# Side-chain replacements in a nanobody designed against a response regulatory domain

The target was a response regulatory domain-containing protein from unclassified Ignavibacteria.

Target sequence: MNILIVDDSPQIRINLKKFLSEIKGINVSGEAESSGDAVELINKIKPELIILDVELKNSSGFDVLKYVKKNMHSIVIMFTNHSSGYKNKAQAERADFFFDKTTELDKLLTTIKDLI

Starting nanobody, numbered sequentially: QVQLQESGGGLVQAGGSLRLSCAASGRTSSIKVTGWFRQAPGKEREFVATIYSRVDLTYYTDSVKGRFTISRDNAKNTVYLQMNSLKPDDTAVYYCAAALRVLGRGTSPEDYDYWGQGTQVTVSS

Predicted complex (target, then binder):
Amino acid sequence: MNILIVDDSPQIRINLKKFLSEIKGINVSGEAESSGDAVELINKIKPELIILDVELKNSSGFDVLKYVKKNMHSIVIMFTNHSSGYKNKAQAERADFFFDKTTELDKLLTTIKDLI
Amino acid sequence: QVQLQESGGGLVQAGGSLRLSCAASGRTSSIKVTGWFRQAPGKEREFVATIYSRVDLTYYTDSVKGRFTISRDNAKNTVYLQMNSLKPDDTAVYYCAAALRVLGRGTSPEDYDYWGQGTQVTVSS
Repeated sequence: MNILIVDDSPQIRINLKKFLSEIKGINVSGEAESSGDAVELINKIKPELIILDVELKNSSGFDVLKYVKKNMHSIVIMFTNHSSGYKNKAQAERADFFFDKTTELDKLLTTIKDLI
Repeated sequence: QVQLQESGGGLVQAGGSLRLSCAASGRTSSIKVTGWFRQAPGKEREFVATIYSRVDLTYYTDSVKGRFTISRDNAKNTVYLQMNSLKPDDTAVYYCAAALRVLGRGTSPEDYDYWGQGTQVTVSS
């Protein structure tokens, strides 16, 4: 299963890759920091799963979510701070899962393990 | 080796309901995703709904949203399609399909490894 990580924090991407490396059957196939770079990689890689932050470099993860829901078949897990402020919009725009970076890393990892 | 058998098709008046079943046998613990597809005469096989076996994740084509519900009973190795508010345009042969890998939303028939024989659903006006 190919995973794309979309987050503008290098430390978050490093930590996610570290935890994901312990899960057999997955590959982190790319990383992006902005919506434009993410869309370009999504078209190139065609990942099965995208871990997507809402607040990106000069852009919004909701733009990536809209693009994927219209044009691609990837599962989208929103993984973000300030989750209470974004949850309703994420649901309205059909995010497949929505987890808080601060409190719900274990749920993210469990969900990924249960998918494979 | 996975085998799929659909049941529950039939003739129903517009506005009525049917529940389709997809019973799986063989290596059922290896199924990751199950989908329902349908094919009307002279049309291509089209996506209806998907469900994942171990996560709470379902997808629907837009024309059935709010009317159809996909569900699963893992103890019985059975996936269901509850079809409410049926319309003549829902008339088709309904197929269940299974894959042993993650397919994203699973909307492409070409991605599925195992197929049932299909069950006819006919909705009269």

Every structure and outcome below reflects a computed view of the interface, not a laboratory measurement.

## 1. Val102Gln + Arg105Leu

With Val102Gln + Arg105Leu, the nanobody was predicted to bind far less strongly than the starting design, which remained the current lead. In CDR3, Val102 had rested against target Met1, Leu115 and Ile116, while Arg105 had hydrogen-bonded to the target backbone at Lys69, Met72 and His73. The mutant could not be placed reliably. A polar amide may have suited the valine's hydrophobic surroundings poorly, but the two effects were not separated.

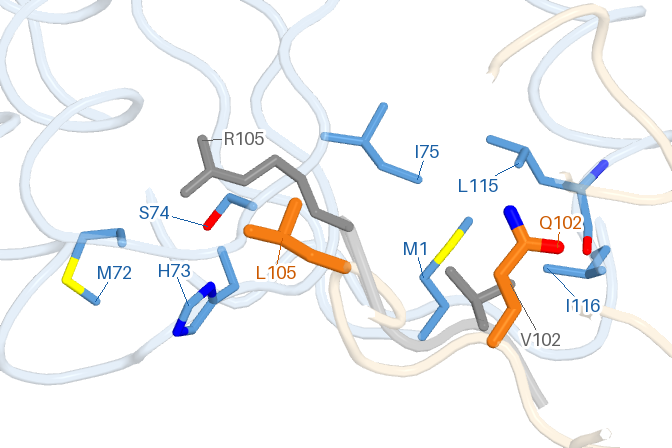
Val102Gln + Arg105Leu overlaid on the earlier pose, with old side chains gray, new ones orange and target residues, including Met1, His73 and Leu115, blue. Only one of the repeated predictions is pictured each time, with dashes for its possible hydrogen bonds; the text goes by what most predictions agree on, which may be fewer bonds.

## 2. Tyr52Val + Tyr59Lys + Arg105Tyr

In predicted binding, the Tyr52Val + Tyr59Lys + Arg105Tyr mutant was severely impaired. In CDR2, Tyr52 had covered target Ile75 and Leu115, and Tyr59 had hydrogen-bonded to target Asp96. No dependable complex emerged. Removing both rings plausibly stripped away packing surface, although the loss of binder Arg105 may also have contributed.

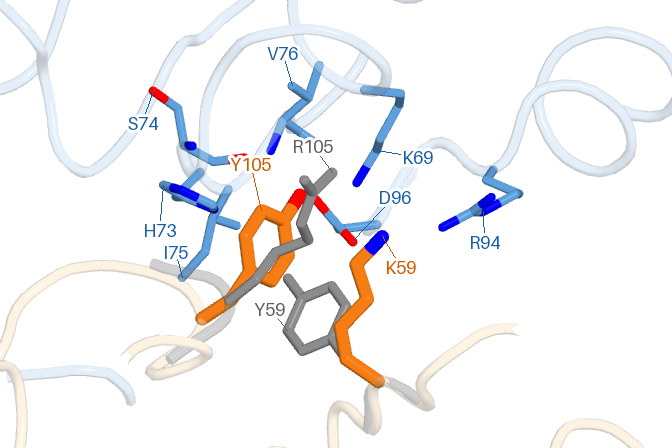
Tyr59Lys + Arg105Tyr overlaid on the earlier pose, with target Lys69, His73, Arg94 and Asp96.

## 3. Lys32Leu

The sequence containing Lys32Leu was predicted to bind much more loosely. Lys32 of CDR1 had lain against target Ile116 and hydrogen-bonded to its backbone, whereas the mutant's binding geometry was uncertain. Leucine is shorter, branched and uncharged, so the site may have needed lysine's reach or its amino group.

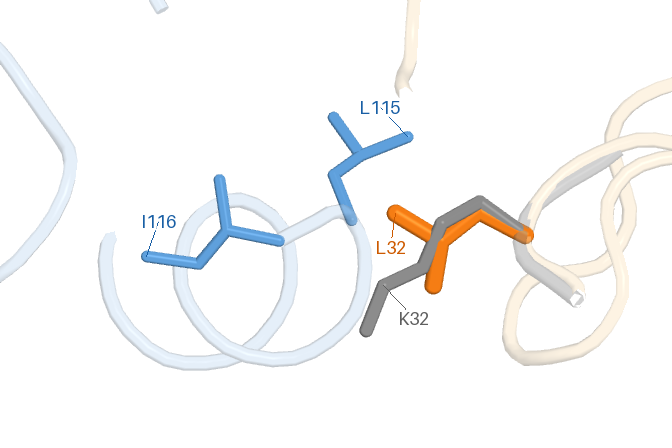
Lys32Leu superimposed on the earlier pose, beside target Leu115 and Ile116.

## 4. Val55Trp + Leu57His

Mutant Val55Trp + Leu57His was modelled as a badly compromised binder. In CDR2, Val55 had fitted against target Phe97, Asp114 and Leu115, and Leu57 against target Ile75, Asp96 and Phe97. The new contacts could not be established. Tryptophan may have been too bulky, or histidine too polar, for this largely hydrophobic patch.

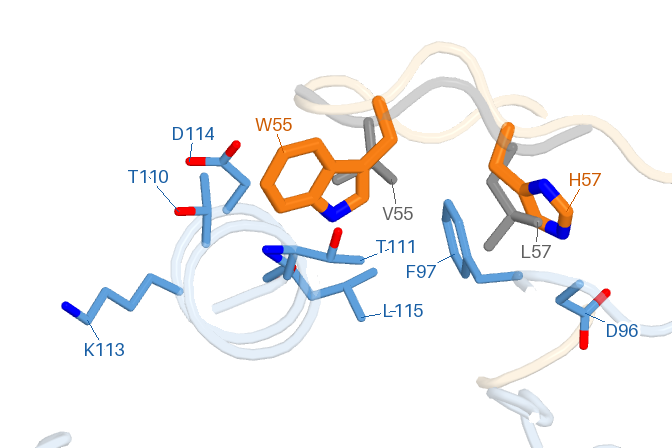
Val55Trp + Leu57His overlaid on the earlier pose, with target Asp96, Phe97, Asp114 and Leu115.

## 5. Arg54Tyr + Leu57Gly

For Arg54Tyr + Leu57Gly, the computed verdict on binding was strongly unfavorable. Arg54 of CDR2 had hydrogen-bonded to the backbone of target Asp114 and Ile116, an arrangement tyrosine would struggle to reproduce. Glycine at binder position 57 removed the side chain that had met target Ile75 and Phe97. Either loss could explain why no convincing complex was obtained.

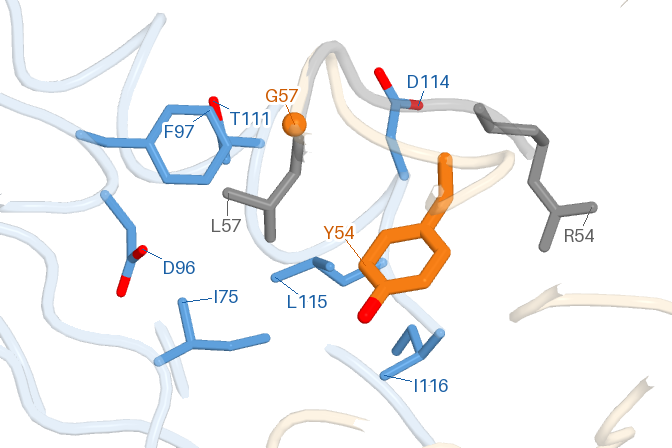
Arg54Tyr + Leu57Gly superimposed on the earlier pose, with target Ile75, Phe97, Asp114 and Ile116.

## 6. Tyr52Phe

In short, Tyr52Phe gave better predicted binding, and this mutant became the current lead. Phenylalanine preserved the ring's contacts with target Ile75 and Leu115, and binder Arg105 gained a hydrogen bond to the backbone of target Ser74. Since only a hydroxyl was removed, the benefit probably came from keeping the aromatic surface without holding a polar group beside hydrophobic residues.

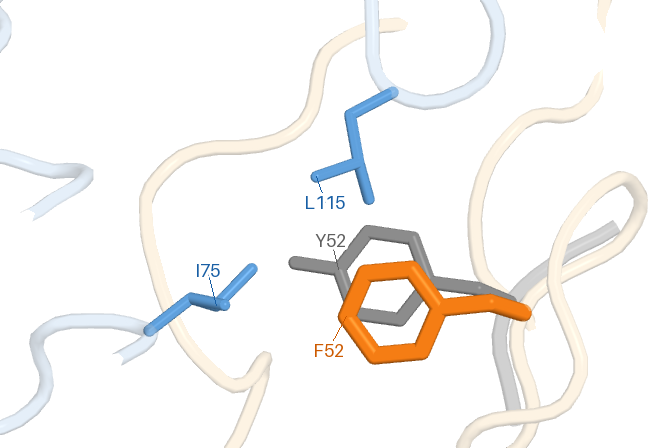
Tyr52Phe with target Ile75 and Leu115.

## 7. Gly106Asn + Ser108Lys

Once given Gly106Asn + Ser108Lys, the nanobody was expected to bind more strongly, and both replacements joined Phe52 in the current lead. Neither CDR3 position had touched the target consistently before. Binder Asn106 still did not, but Lys108 reached target His73, while the bond from binder Arg105 to target Ser74 disappeared. The added contact may have helped, or replacing glycine may have restrained the loop; neither replacement was tested alone.

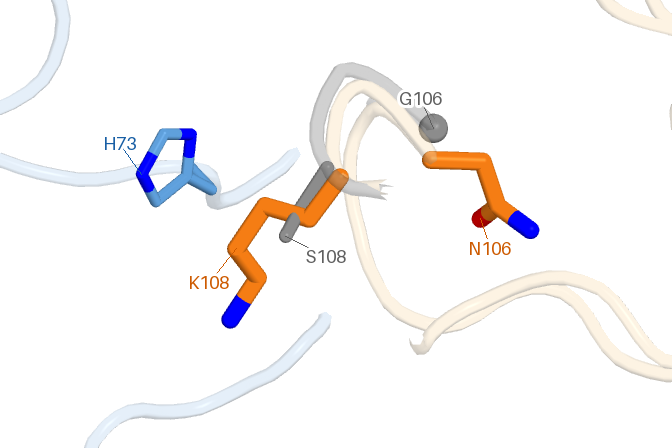
Gly106Asn + Ser108Lys with target His73.

## 8. Leu57Tyr + Arg105Leu

Computed binding of the Leu57Tyr + Arg105Leu mutant was greatly impaired. Its orientation on the target was unresolved. Tyrosine may have crowded the space that binder Leu57 had occupied beside target Ile75, Asp96 and Phe97. Leucine at binder position 105 also could not supply arginine's hydrogen bond to the backbone of target Met72.

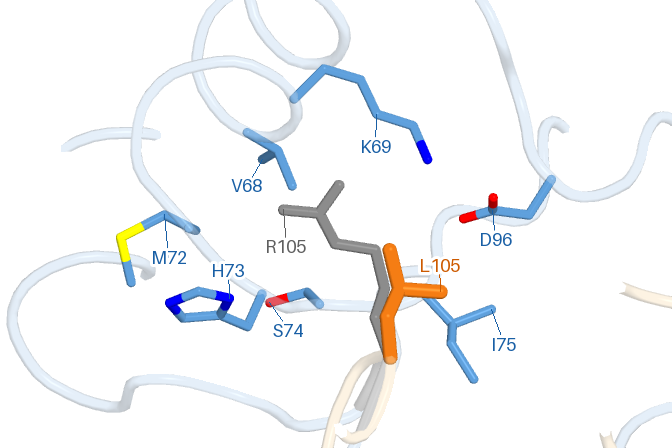
Arg105Leu overlaid on the earlier pose, with target Lys69, Met72, His73 and Ile75.

## 9. Tyr59Ser + Val102Arg + Arg105Ile

The sequence carrying Tyr59Ser + Val102Arg + Arg105Ile bound far more loosely in the prediction. No trustworthy interface was found. Serine was probably too short to reach target Asp96 as binder Tyr59 had, and arginine put a charge where binder Val102 had met target Met1 and Leu115. Branched isoleucine might also have disturbed the backbone pairing with target His73.

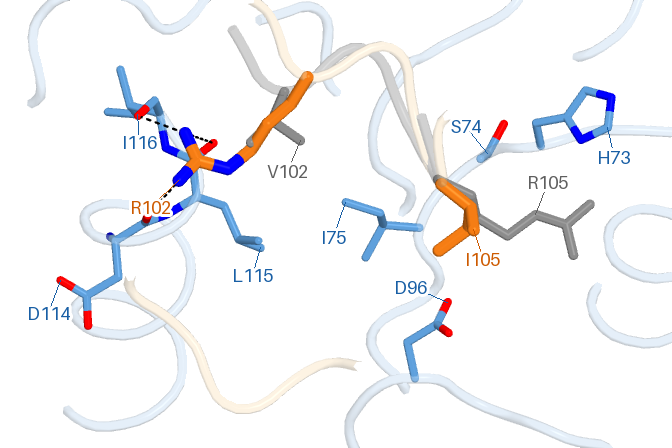
Val102Arg + Arg105Ile with target His73, Ile75, Leu115 and Ile116.

## 10. Gly104Asp + Lys108Tyr

For Gly104Asp + Lys108Tyr, the binding prediction was highly unfavorable. Gly104 of CDR3 had only grazed target Glu48, His73 and Ile75, and binder Lys108 had leaned on target His73. The mutant had no well-defined placement. Aspartate may have lacked room or been repelled by target Glu48, though an effect of the tyrosine could not be excluded.

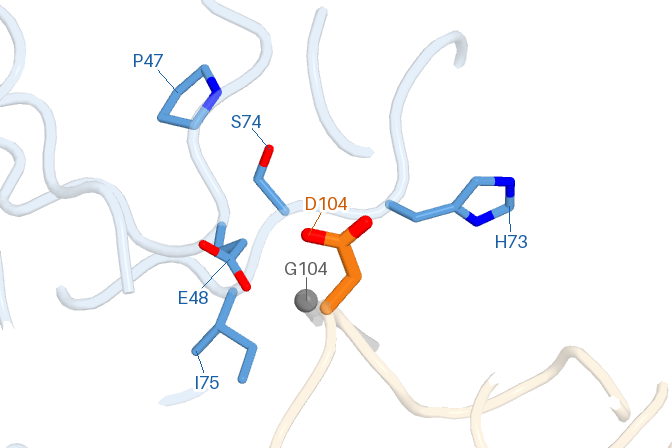
Gly104Asp with target Glu48, His73 and Ile75.

## 11. Leu57His + Leu103Ile + Gly104Pro

In brief, Leu57His + Leu103Ile + Gly104Pro was expected to bind much worse. Binder Leu103 and Gly104 had made only glancing contacts, both near target Glu48, whereas Leu57 had sat against target Ile75, Asp96 and Phe97. No reliable arrangement was obtained. Histidine may have weakened that packing, while proline and isoleucine could have distorted CDR3.

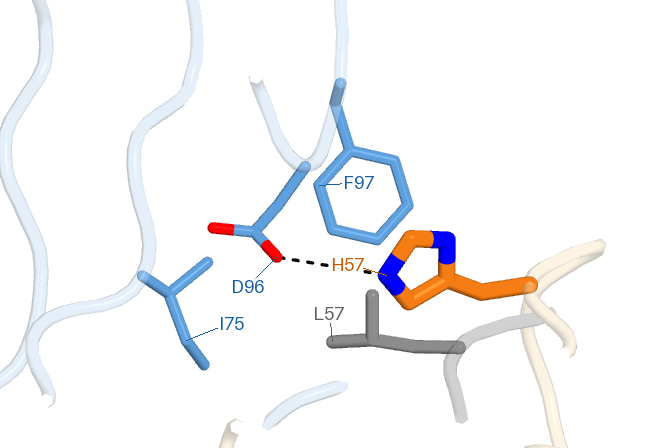
Leu57His with target Ile75, Asp96 and Phe97.

## 12. Arg105Leu

With Arg105Leu alone, the nanobody was predicted to bind about as strongly as the current lead, which was retained. Leucine lost the hydrogen bond to target Met72 but removed a positive charge near target Lys69. It kept the backbone pairing with target His73 and lay against His73, Ser74 and Ile75. Elsewhere, binder Tyr59 exchanged target Asp96 for Arg94 as its hydrogen-bond partner, and binder Asp62 formed a salt bridge with that same arginine.

These gains and losses apparently balanced. The result also implicated Leu57Tyr, alone or in combination, in the large decline of mutant 8.

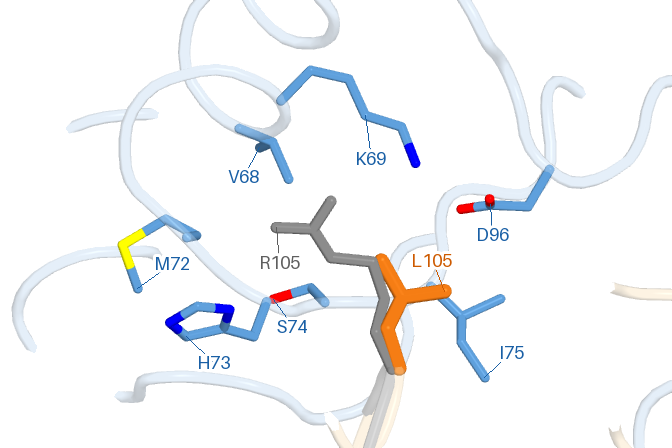
Arg105Leu with target Lys69, Met72, His73, Ser74 and Ile75.

## 13. Arg54Lys + Val102Met + Gly104Leu

In modelled binding, the Arg54Lys + Val102Met + Gly104Leu mutant was heavily impaired. In the current lead, Arg54 rested on target Asp114, Val102 met target Met1 and Leu115, and Gly104 skimmed the surface. The mutant's contacts remained undetermined. Charge was conserved, so extra bulk in CDR3 was a plausible cause, although lysine may also have been a poor substitute for arginine.

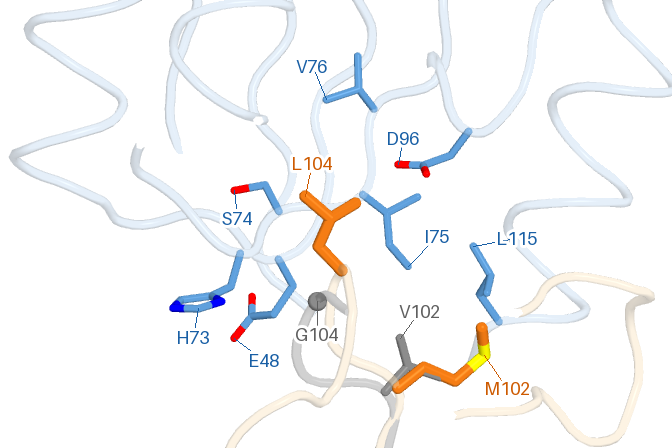
Val102Met + Gly104Leu overlaid on the earlier pose, with target Glu48, His73, Ile75 and Leu115.

## 14. Asp56Asn + Arg105Glu + Lys108Thr

Mutant Asp56Asn + Arg105Glu + Lys108Thr behaved as an improved binder in the prediction and became the current lead. Binder Glu105 formed a salt bridge with target Lys69, where arginine had presented a like charge, and kept the backbone pairing with target His73. This charge reversal was a likely contributor despite the nearby negative charge of target Asp96, but it was not isolated. Binder Asn56, like the aspartate before it, only brushed target Phe97, and binder Thr108 gave up lysine's contact with target His73.

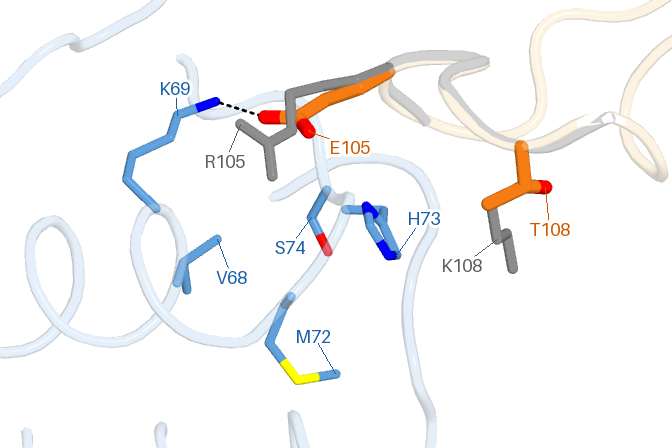
Arg105Glu + Lys108Thr with target Lys69, Met72 and His73.

## 15. Arg54Ala + Glu105Gln + Thr107Tyr

For Arg54Ala + Glu105Gln + Thr107Tyr, the predicted effect on binding was strongly unfavorable. Binder Gln105 kept its contacts with target His73 but lost the salt bridge to target Lys69. Binder Tyr107 lay against target His73 without threonine's hydrogen bond, and binder Ala54 still touched target Asp114. The two lost polar interactions offered a reasonable explanation, although shortening the arginine may also have mattered.

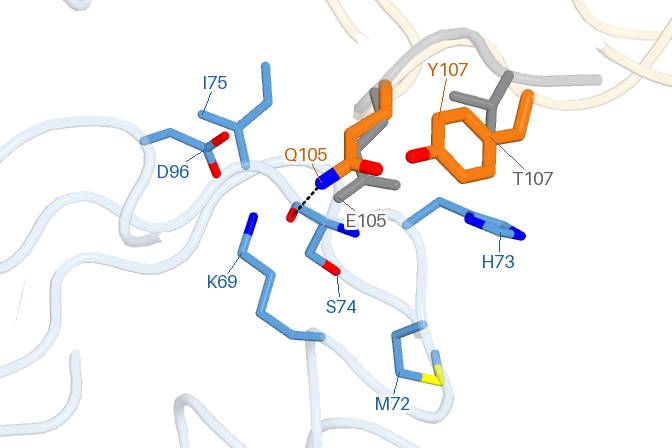
Glu105Gln + Thr107Tyr with target Lys69, His73 and Asp96.

## Best design and target preferences

Mutant 14 was the best design overall, with a confidently modelled interface and far better predicted binding than the starting nanobody. It carried Tyr52Phe + Asp56Asn + Arg105Glu + Gly106Asn + Ser108Thr.

Final sequence: QVQLQESGGGLVQAGGSLRLSCAASGRTSSIKVTGWFRQAPGKEREFVATIFSRVNLTYYTDSVKGRFTISRDNAKNTVYLQMNSLKPDDTAVYYCAAALRVLGENTTPEDYDYWGQGTQVTVSS

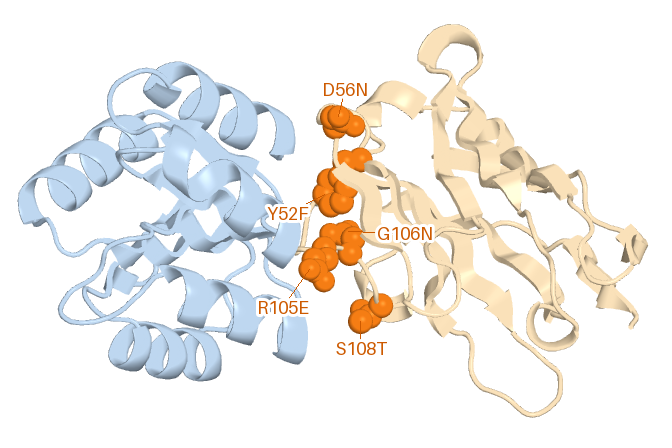
The final complex, with the target pale blue, the binder pale orange and side chains differing from the start as orange spheres.

The predictions favored hydrophobic side chains over the target surface formed by Met1, Ile75, Phe97 and Leu115. On the binder, these were phenylalanine at 52, the only improvement traced to a single replacement, and the compact aliphatic residues Val55, Leu57 and Val102.

Around this core, they favored binder Lys32 against target Ile116, Arg54 against target Asp114, and hydrogen bonds from Tyr59 to target Asp96 and from Thr107 to target His73. Binder position 105 paired with the backbone of target His73 whether it held arginine, leucine, glutamate or glutamine. The best design used glutamate, which complemented target Lys69.

The predictions disfavored leucine at binder position 32. They also disfavored mutants with larger or more polar residues at 55 or 102, with histidine, tyrosine or glycine at 57, or with any tested replacement of Gly104. Those changes were always accompanied by others, so the evidence against each one individually was weaker.